# Recognizing an acidic, helical surface on ribosomal protein L29

The target, 50S ribosomal protein L29 from Cytophagales, presented a site of helices and a connecting loop where carboxylates mingled with basic residues and scattered nonpolar side chains. An antibody Fv binding there had to cover the nonpolar patches without stranding charged groups away from water.

Target sequence: MAFETKTKLKIEKRISELKTIQSDYFKTKKSERPSEGLDTAREELNRLKTILANSYRGRENSQEDTDFVNSTFA

Starting Fv: VH: EVQLQQSGPDLVKPGASVKISCKTSGYTFTYASIHWVKQSHGKSLEWIGGIILSDGDTSYNQKFKDKATMTVDKSSSTGYMELRSLTSEDSAVYYCTRKSIHRFRRIILAYWGQGTLVTVSS VL: DIQMTQTTSSLSASLGDRVTITCSASQGIFKYLNWYQQKPDGTVKLLIYYSSKLYSGVPSRFSGSGSGTDYSLTISNLEPEDIATYYCQQSLIAPVTFGGGTKLEIK

This is the structural model for those sequences.
């Protein structure tokens, strides 16, 4: 199943945002870093990278990952 | 360590407006958004919207788009929510909350103010 | 919008009990589910985020699990300070939405 170009662009934008979140976290003074949110940002980043890699390589994404993309990006 | 202090309770008449303040302290100014949540008597919590402290960008629940206006004053690290055209259905406790990770995605409400009771009485 | 349902509005248990509070979503939310505790005085605290991640400073007797549409909060070894109302909240898409709450009372 191929995602529309608009959906792929939204995924790429989200990946960029997640990378920025991680960078900003580590630039923040350690005593001021939020105690929540980094771990889930990393998990979402890895998930989206995998989804795009499967799409690029012609491999099917799972129905769950397809539903995830369609629920939040389509 | 992060604290949100809300303005005190308000008793107001139908048709009037009210403005609730939420003063933040600690590390909130650069990366945080203030979110507002309504709790009606005996009812669940409803998300009203959020506002980014650093640039004033907003995201509203469409249900509240015509009822609530969120603003910030960066110099005092204070957020505000104005409720207009008040009716008895607006009687509730209103919470301000803070999300630490920037922008309006995957909202986790880690820090909560003490709540502000608004009573609309004729 | 995603509707969140907590079918049990009130629950009684004894000190030391293991208590499970459930929450369901009207569609899959991919573990983007948070739990909050509201004390009788109105104080609200985050307990669990992303279905199972314990927020800093929350006692380890609190745990969360679930996937798809079905999620739960478990309190082991119930203590007096656990008297509260517990809310689930989906964080997948705006507007974020809350369950109706489950009030926990100790016998």
């Amino acid at each position: 199943m191929a995602f529309e170009t608009k959906t792929k662009l939204k995924i790429e934008k989200r990946i960029s945002e997640l990378k920025t979140i991680q960078s900003d976290y580590f630039k923040t003074k350690k005593s001021e870093r939020p105690s929540e949110g980094l771990d889930t940002a990393r998990e979402e980043l890895n998930r989206l990278k995998t989804i795009l890699a499967n799409s690029y390589r012609g491999r099917e994404n799972s129905q769950e990952d397809t539903d995830f993309v369609n629920s939040t990006f389509a | 360590e992060v604290q949100l202090q809300q303005s005190g309770p308000d008793l107001v008449k139908p048709g009037a407006s009210v403005k609730i303040s939420c003063k933040t302290s600690g590390y909130t100014f650069t990366y945080a958004s203030i979110h507002w949540v309504k709790q009606s008597h005996g009812k669940s919590l409803e998300w009203i919207g959020g506002i980014i402290l650093s640039d004033g960008d907003t995201s509203y629940n469409q249900k509240f788009k015509d009822k609530a206006t969120m603003t910030v004053d960066k110099s005092s690290s204070t957020g505000y929510m104005e409720l207009r055209s008040l009716t008895s259905e607006d009687s509730a406790v209103y919470y301000c909350t803070r999300k630490s990770i920037h922008r309006f995605r995957r909202i986790i409400l880690a820090y909560w103010g003490q709540g502000t009771l608004v009573t609309v009485s004729s | 919008d995603i509707q969140m349902t907590q079918t049990t509005s009130s629950l009684s248990a004894s000190l030391g009990d293991r208590v499970t509070i459930t929450c369901s979503a009207s569609q899959g939310i991919f573990k983007y589910l948070n739990w909050y505790q509201q004390k009788p005085d109105g104080t609200v605290k985050l307990l669990i985020y992303y279905s199972s991640k314990l927020y800093s400073g929350v006692p380890s007797r609190f745990s969360g699990s679930g996937s798809g549409t079905d999620y739960s909060l478990t309190i082991s070894n119930l203590e007096p300070e656990d008297i509260a109302t517990y809310y689930c909240q989906q964080s997948l898409i705006a507007p974020v939405t809350f369950g109706g709450g489950t009030k926990l009372e100790i016998k």

No binding measurements enter this account; every structure and effect was computed. HC and LC mark the antibody's heavy and light chains, each numbered sequentially, and residues without a prefix belong to the target. The starting Fv served as the first lead.

## HC Y27→F + LC I93→F

This double mutant looked like a large step backward in predicted binding. HC Y27 in CDR-H1 had only grazed E32, and LC I93 in CDR-L3 had only grazed S71. The new design could not be placed reliably on the target, which such marginal contacts did not explain.

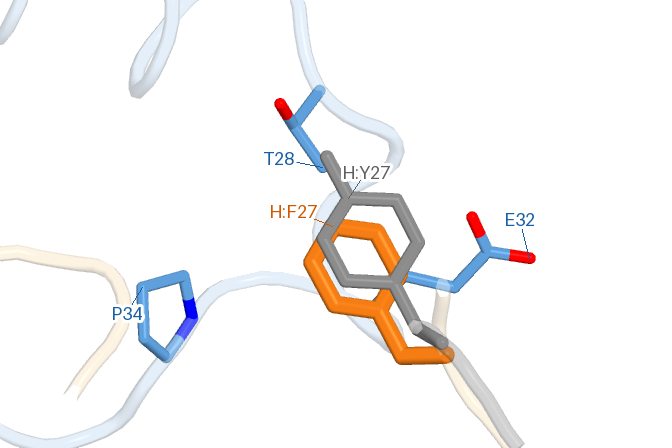
HC Y27→F overlaid on the earlier pose near T28, E32 and P34, with the old side chain gray, the new one orange and target residues blue. These views use one predicted model apiece and draw its polar contacts as dashes; a bond that most other predictions lack is treated as absent in the text.

## HC S100→T + HC R106→M

Under these CDR-H3 replacements, predicted binding was far worse. HC S100 had rested on P34 and hydrogen-bonded to E36, while HC R106 had formed a salt bridge with E44 despite lying near R14. No dependable pose remained. Methionine cannot pair with a carboxylate and threonine adds a branch, so either change could have been responsible.

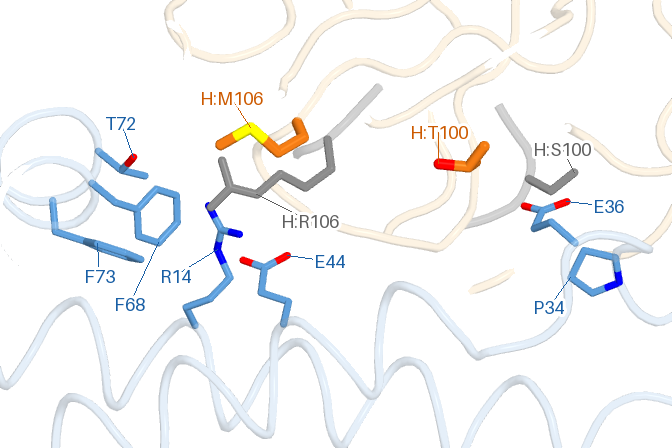
HC S100→T + HC R106→M, with R14, P34, E36 and E44.

## LC Y55→F

The verdict on LC Y55→F was improved predicted binding, and it became the current lead. The CDR-L2 tyrosine had skimmed S35 and E36, whereas phenylalanine packed against E36. Elsewhere, HC F29 gained contact with Y25, HC Y31 reached T20, and HC H102 hydrogen-bonded to R14. Removing a hydroxyl, which is costly to bury unpaired, may have let the Fv settle more closely.

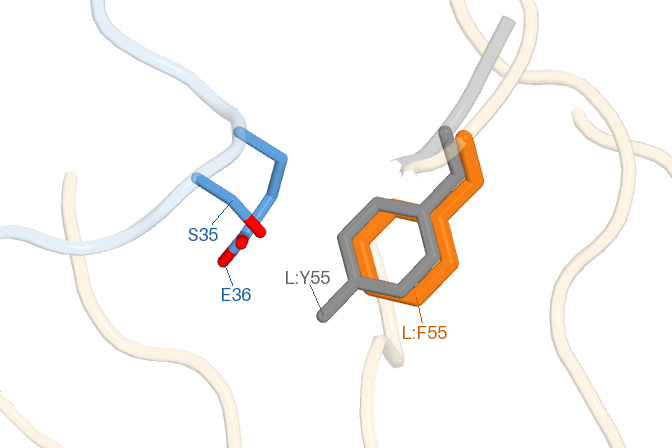
LC Y55→F beside S35 and E36.

## HC H102→V + LC K53→R

This pair appeared to be a severe setback for modelled binding. HC H102 in CDR-H3 had hydrogen-bonded to R14 and the G37 backbone while touching A41. LC K53 in CDR-L2 had lain against D39 and T40 and formed a salt bridge with E43. Valine cannot make side-chain hydrogen bonds, and arginine keeps the charge in a different shape, but without a credible pose their effects could not be separated.

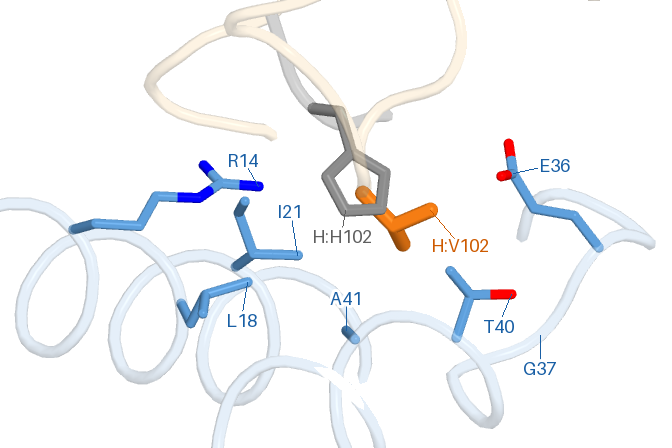
HC H102→V among R14, I21, G37 and A41.

## HC Y27→D

With HC Y27→D, binding was expected to be worse. In the current lead the tyrosine lay against E32 and P34, while aspartate held no lasting contact. LC Y32 gained a hydrogen bond to E44, but HC F29 left T28, HC Y31 left T20, and LC I93 left T72. A negative charge near E32 was plausibly unwelcome.

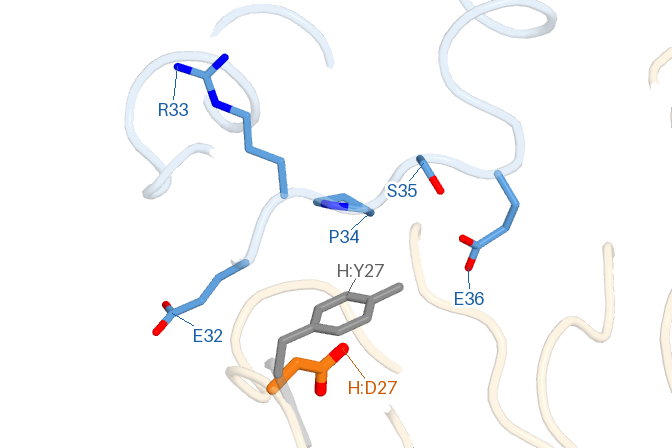
HC Y27→D near E32, P34 and E36.

## LC F30→R + LC S56→P

The result for this pair was much poorer predicted binding. LC F30 in CDR-L1 had covered E64, D67 and F68, whereas LC S56 in CDR-L2 had merely brushed S35. The modelled complex became uncertain. Arginine might seem suited to those acids, yet it sacrificed an aromatic partner for F68; proline's backbone restriction could also have done the damage.

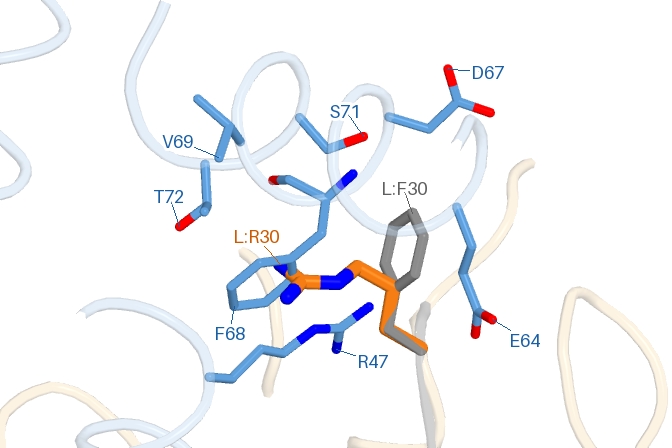
LC F30→R overlaid on the earlier pose, facing E64, D67 and F68.

## HC R106→N

The HC R106→N mutant looked like a step backward in computed binding. Arginine had paired with E44 and both touched and hydrogen-bonded to T72; the shorter asparagine hydrogen-bonded to T40 instead. LC L92 picked up T72, while HC F29 lost P34. The salt bridge and long reach apparently outweighed any repulsion from R14, consistent with the earlier design carrying methionine here.

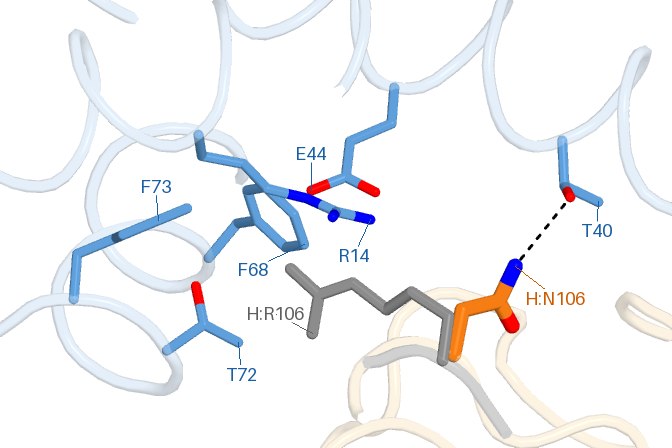
HC R106→N with R14, T40, E44 and T72.

## HC Y31→I + LC L92→Y

Under this combination, modelled binding was far worse. HC Y31 in CDR-H1 had contacted T20 and D24, hydrogen-bonding to the latter, and LC L92 in CDR-L3 had leaned on F68. No trustworthy arrangement emerged. Loss of the hydrogen bond and crowding at F68 were both possible causes.

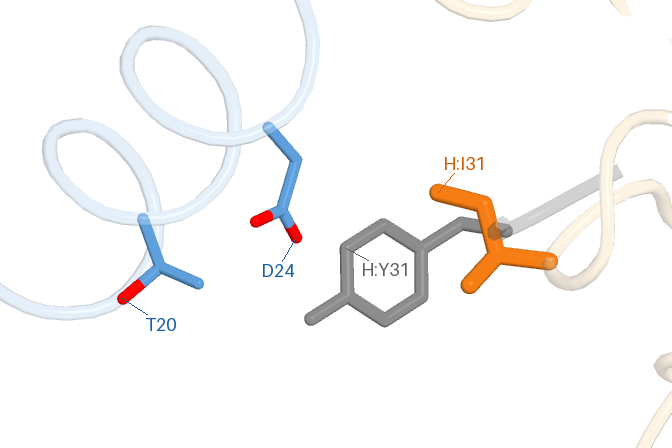
HC Y31→I overlaid on the earlier pose beside T20 and D24.

## HC Y27→P

On balance, HC Y27→P left predicted binding about the same, and the lead was retained. Proline gave up the tyrosine's contacts with E32 and P34; HC F29 also lost D24 and Y25, and HC A110 lost E36. The ring thus seemed dispensable, suggesting that aspartate's penalty had come from its charge or polarity.

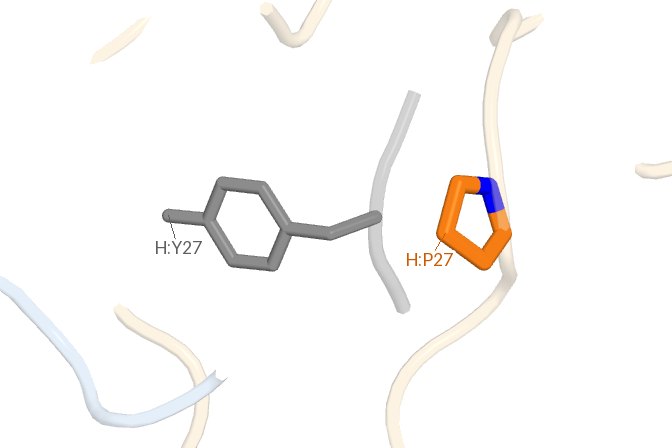
HC Y27→P, with the earlier binder overlaid on the new pose and no target residue near enough to draw.

## HC R105→Y

This CDR-H3 mutant appeared to lose ground in predicted binding. HC R105 had packed against R14 despite their like charges, whereas tyrosine scarcely reached it. The contacts of HC Y31 with T20 and LC I93 with T72 also disappeared. Arginines can stack, particularly with acids such as E17 nearby, so the lost packing may have mattered more than the relieved repulsion.

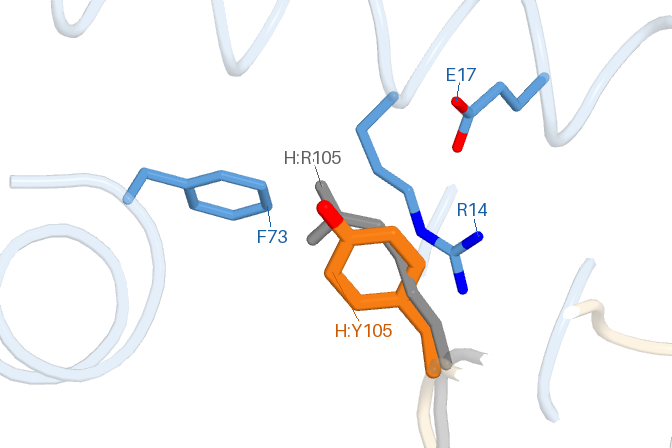
HC R105→Y near R14, E17 and F73.

## HC F29→L + HC K99→M

With these replacements, predicted binding was better, and the design became the current lead. In CDR-H1, HC F29 had spanned D24, Y25, T28 and P34; leucine kept only T28 and P34. HC T30 gained a hydrogen bond to D24 as HC Y111 lost one to S35. Neither lysine nor methionine at HC 99 in CDR-H3 steadily touched the target, so any effect there was presumably indirect. Credit belonged to the pair.

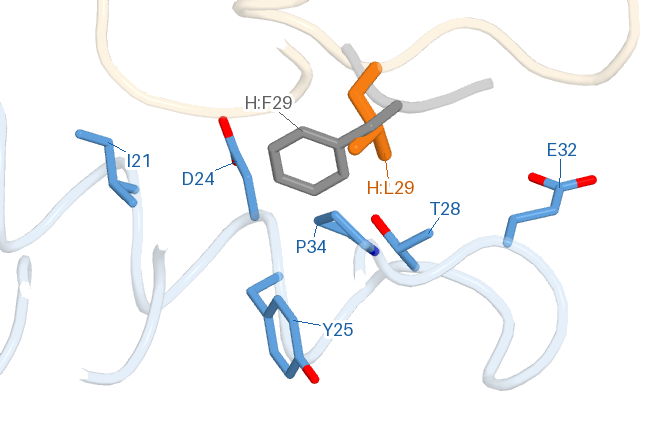
HC F29→L with D24, Y25, T28 and P34.

## HC S100→F + HC I101→L

The net result here was essentially unaffected predicted binding, so the lead stood. Phenylalanine rested on P34 as serine had. HC I101 in CDR-H3 had touched I21 and G37, while leucine reached I21, D24, Y25 and P34. HC Y31 shifted from T20 to D24, HC L29 lost P34, and HC T30 lost its hydrogen bond to D24. Gains and losses seemingly cancelled.

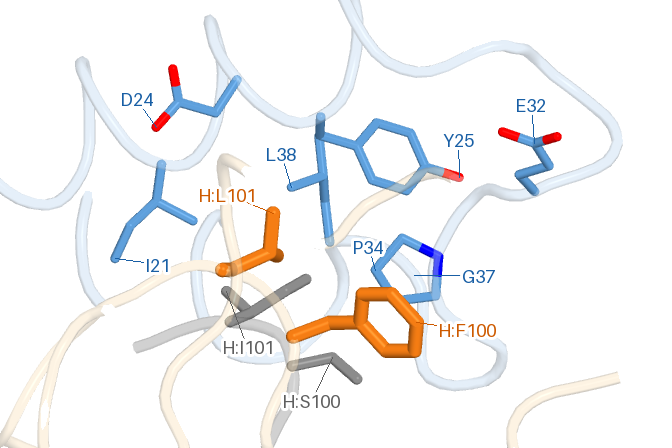
HC S100→F + HC I101→L amid I21, D24, Y25, P34 and G37.

## HC H102→L + LC A94→G

This mutant looked like an improvement in modelled binding and became the current lead. Leucine surrendered histidine's hydrogen bonds to R14 and G37 and its contact with A41, packing on G37 instead, while HC I101 gained Y25. LC 94 in CDR-L3 made no persistent contact as either residue. The histidine's hydrogen bonds were evidently expendable, so their loss alone probably did not explain the earlier valine design. Nonpolar packing or glycine's flexibility could have supplied the gain.

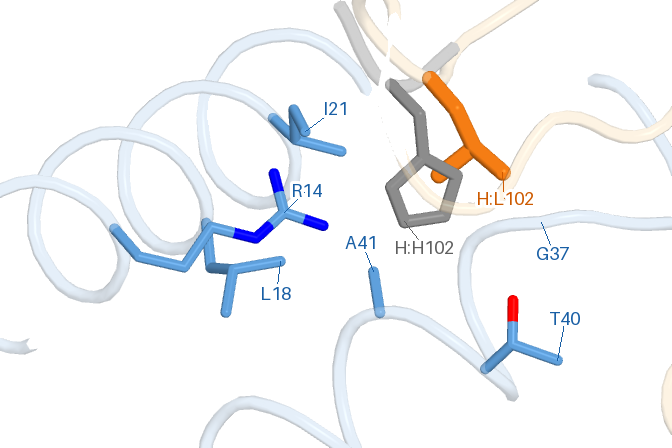
HC H102→L among R14, I21, G37 and A41.

## HC I101→T

Under HC I101→T, predicted binding was worse. Isoleucine had nestled among I21, Y25, P34 and G37, but threonine only brushed G37, and HC L102 lost its own contact there. The smaller, polar side chain probably left this hydrophobic patch underfilled.

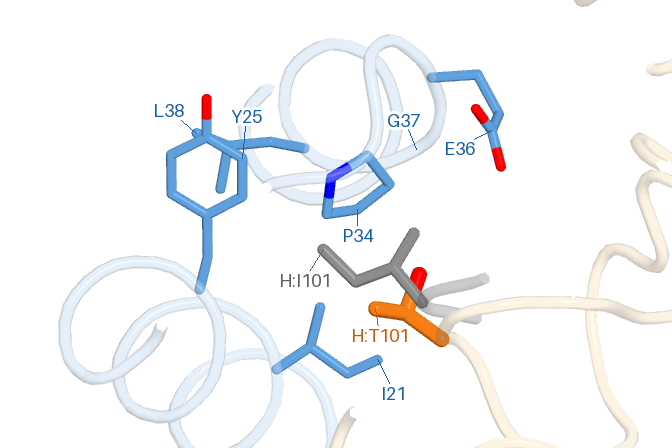
HC I101→T facing I21, Y25, P34 and G37.

## HC I101→Y + LC I93→Y

The verdict on this pair was far poorer predicted binding. HC Y101 kept I21, P34 and G37 but lost Y25, and LC Y93 grazed S71 just as isoleucine had. HC L102 left G37 and HC R106 no longer packed against T72. Tyrosine may have been too bulky at HC 101, although the earlier design with an aromatic at LC 93 had also fared very poorly.

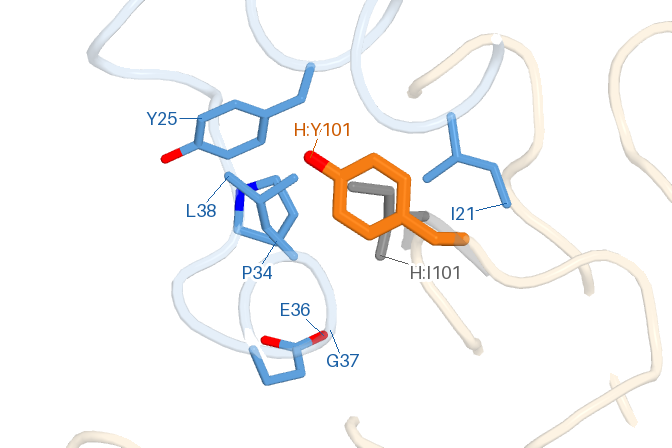
HC I101→Y facing I21, Y25, P34 and G37.

## The resulting Fv

The best design carried LC Y55→F, HC F29→L + HC K99→M, and HC H102→L + LC A94→G. It was predicted to bind far better than the starting Fv, with a confidently modelled interface.

Final Fv: VH: EVQLQQSGPDLVKPGASVKISCKTSGYTLTYASIHWVKQSHGKSLEWIGGIILSDGDTSYNQKFKDKATMTVDKSSSTGYMELRSLTSEDSAVYYCTRMSILRFRRIILAYWGQGTLVTVSS VL: DIQMTQTTSSLSASLGDRVTITCSASQGIFKYLNWYQQKPDGTVKLLIYYSSKLFSGVPSRFSGSGSGTDYSLTISNLEPEDIATYYCQQSLIGPVTFGGGTKLEIK

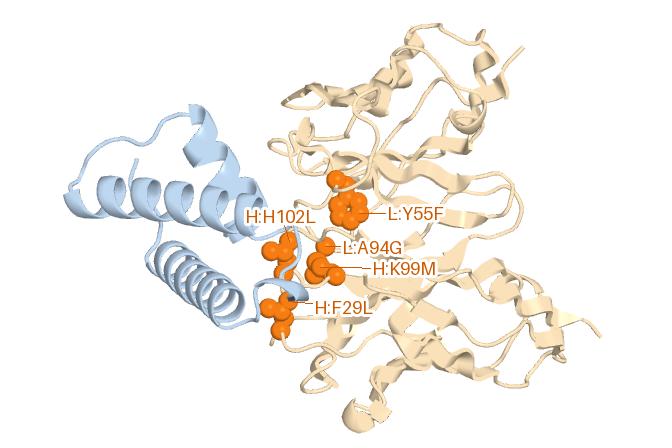
The final complex, with the target pale blue, the Fv pale orange and side chains differing from the start as orange spheres.

## What the predictions favored

The patch formed by I21, Y25, P34 and G37 favored a medium-sized aliphatic residue at HC 101, flanked in the best design by leucines at HC 29 and HC 102, each introduced with another replacement. E36 was better served by phenylalanine than tyrosine at LC 55. Arginine was preferred at HC 106, for E44 and T72, and at HC 105, even beside R14.

LC F30, LC Y32 and LC L92 covered F68, while LC Y49, LC Y50 and LC K53 met D39, T40 and E43, with the tyrosines at LC 49 and LC 50 supplying hydrogen bonds. None of these was tested alone.

The predictions argued against aspartate at HC 27, a small polar residue at HC 101, and trading either arginine for the neutral residues tried. Aromatics at LC 93 and tyrosine at HC 101 remained suspect, though only from paired replacements.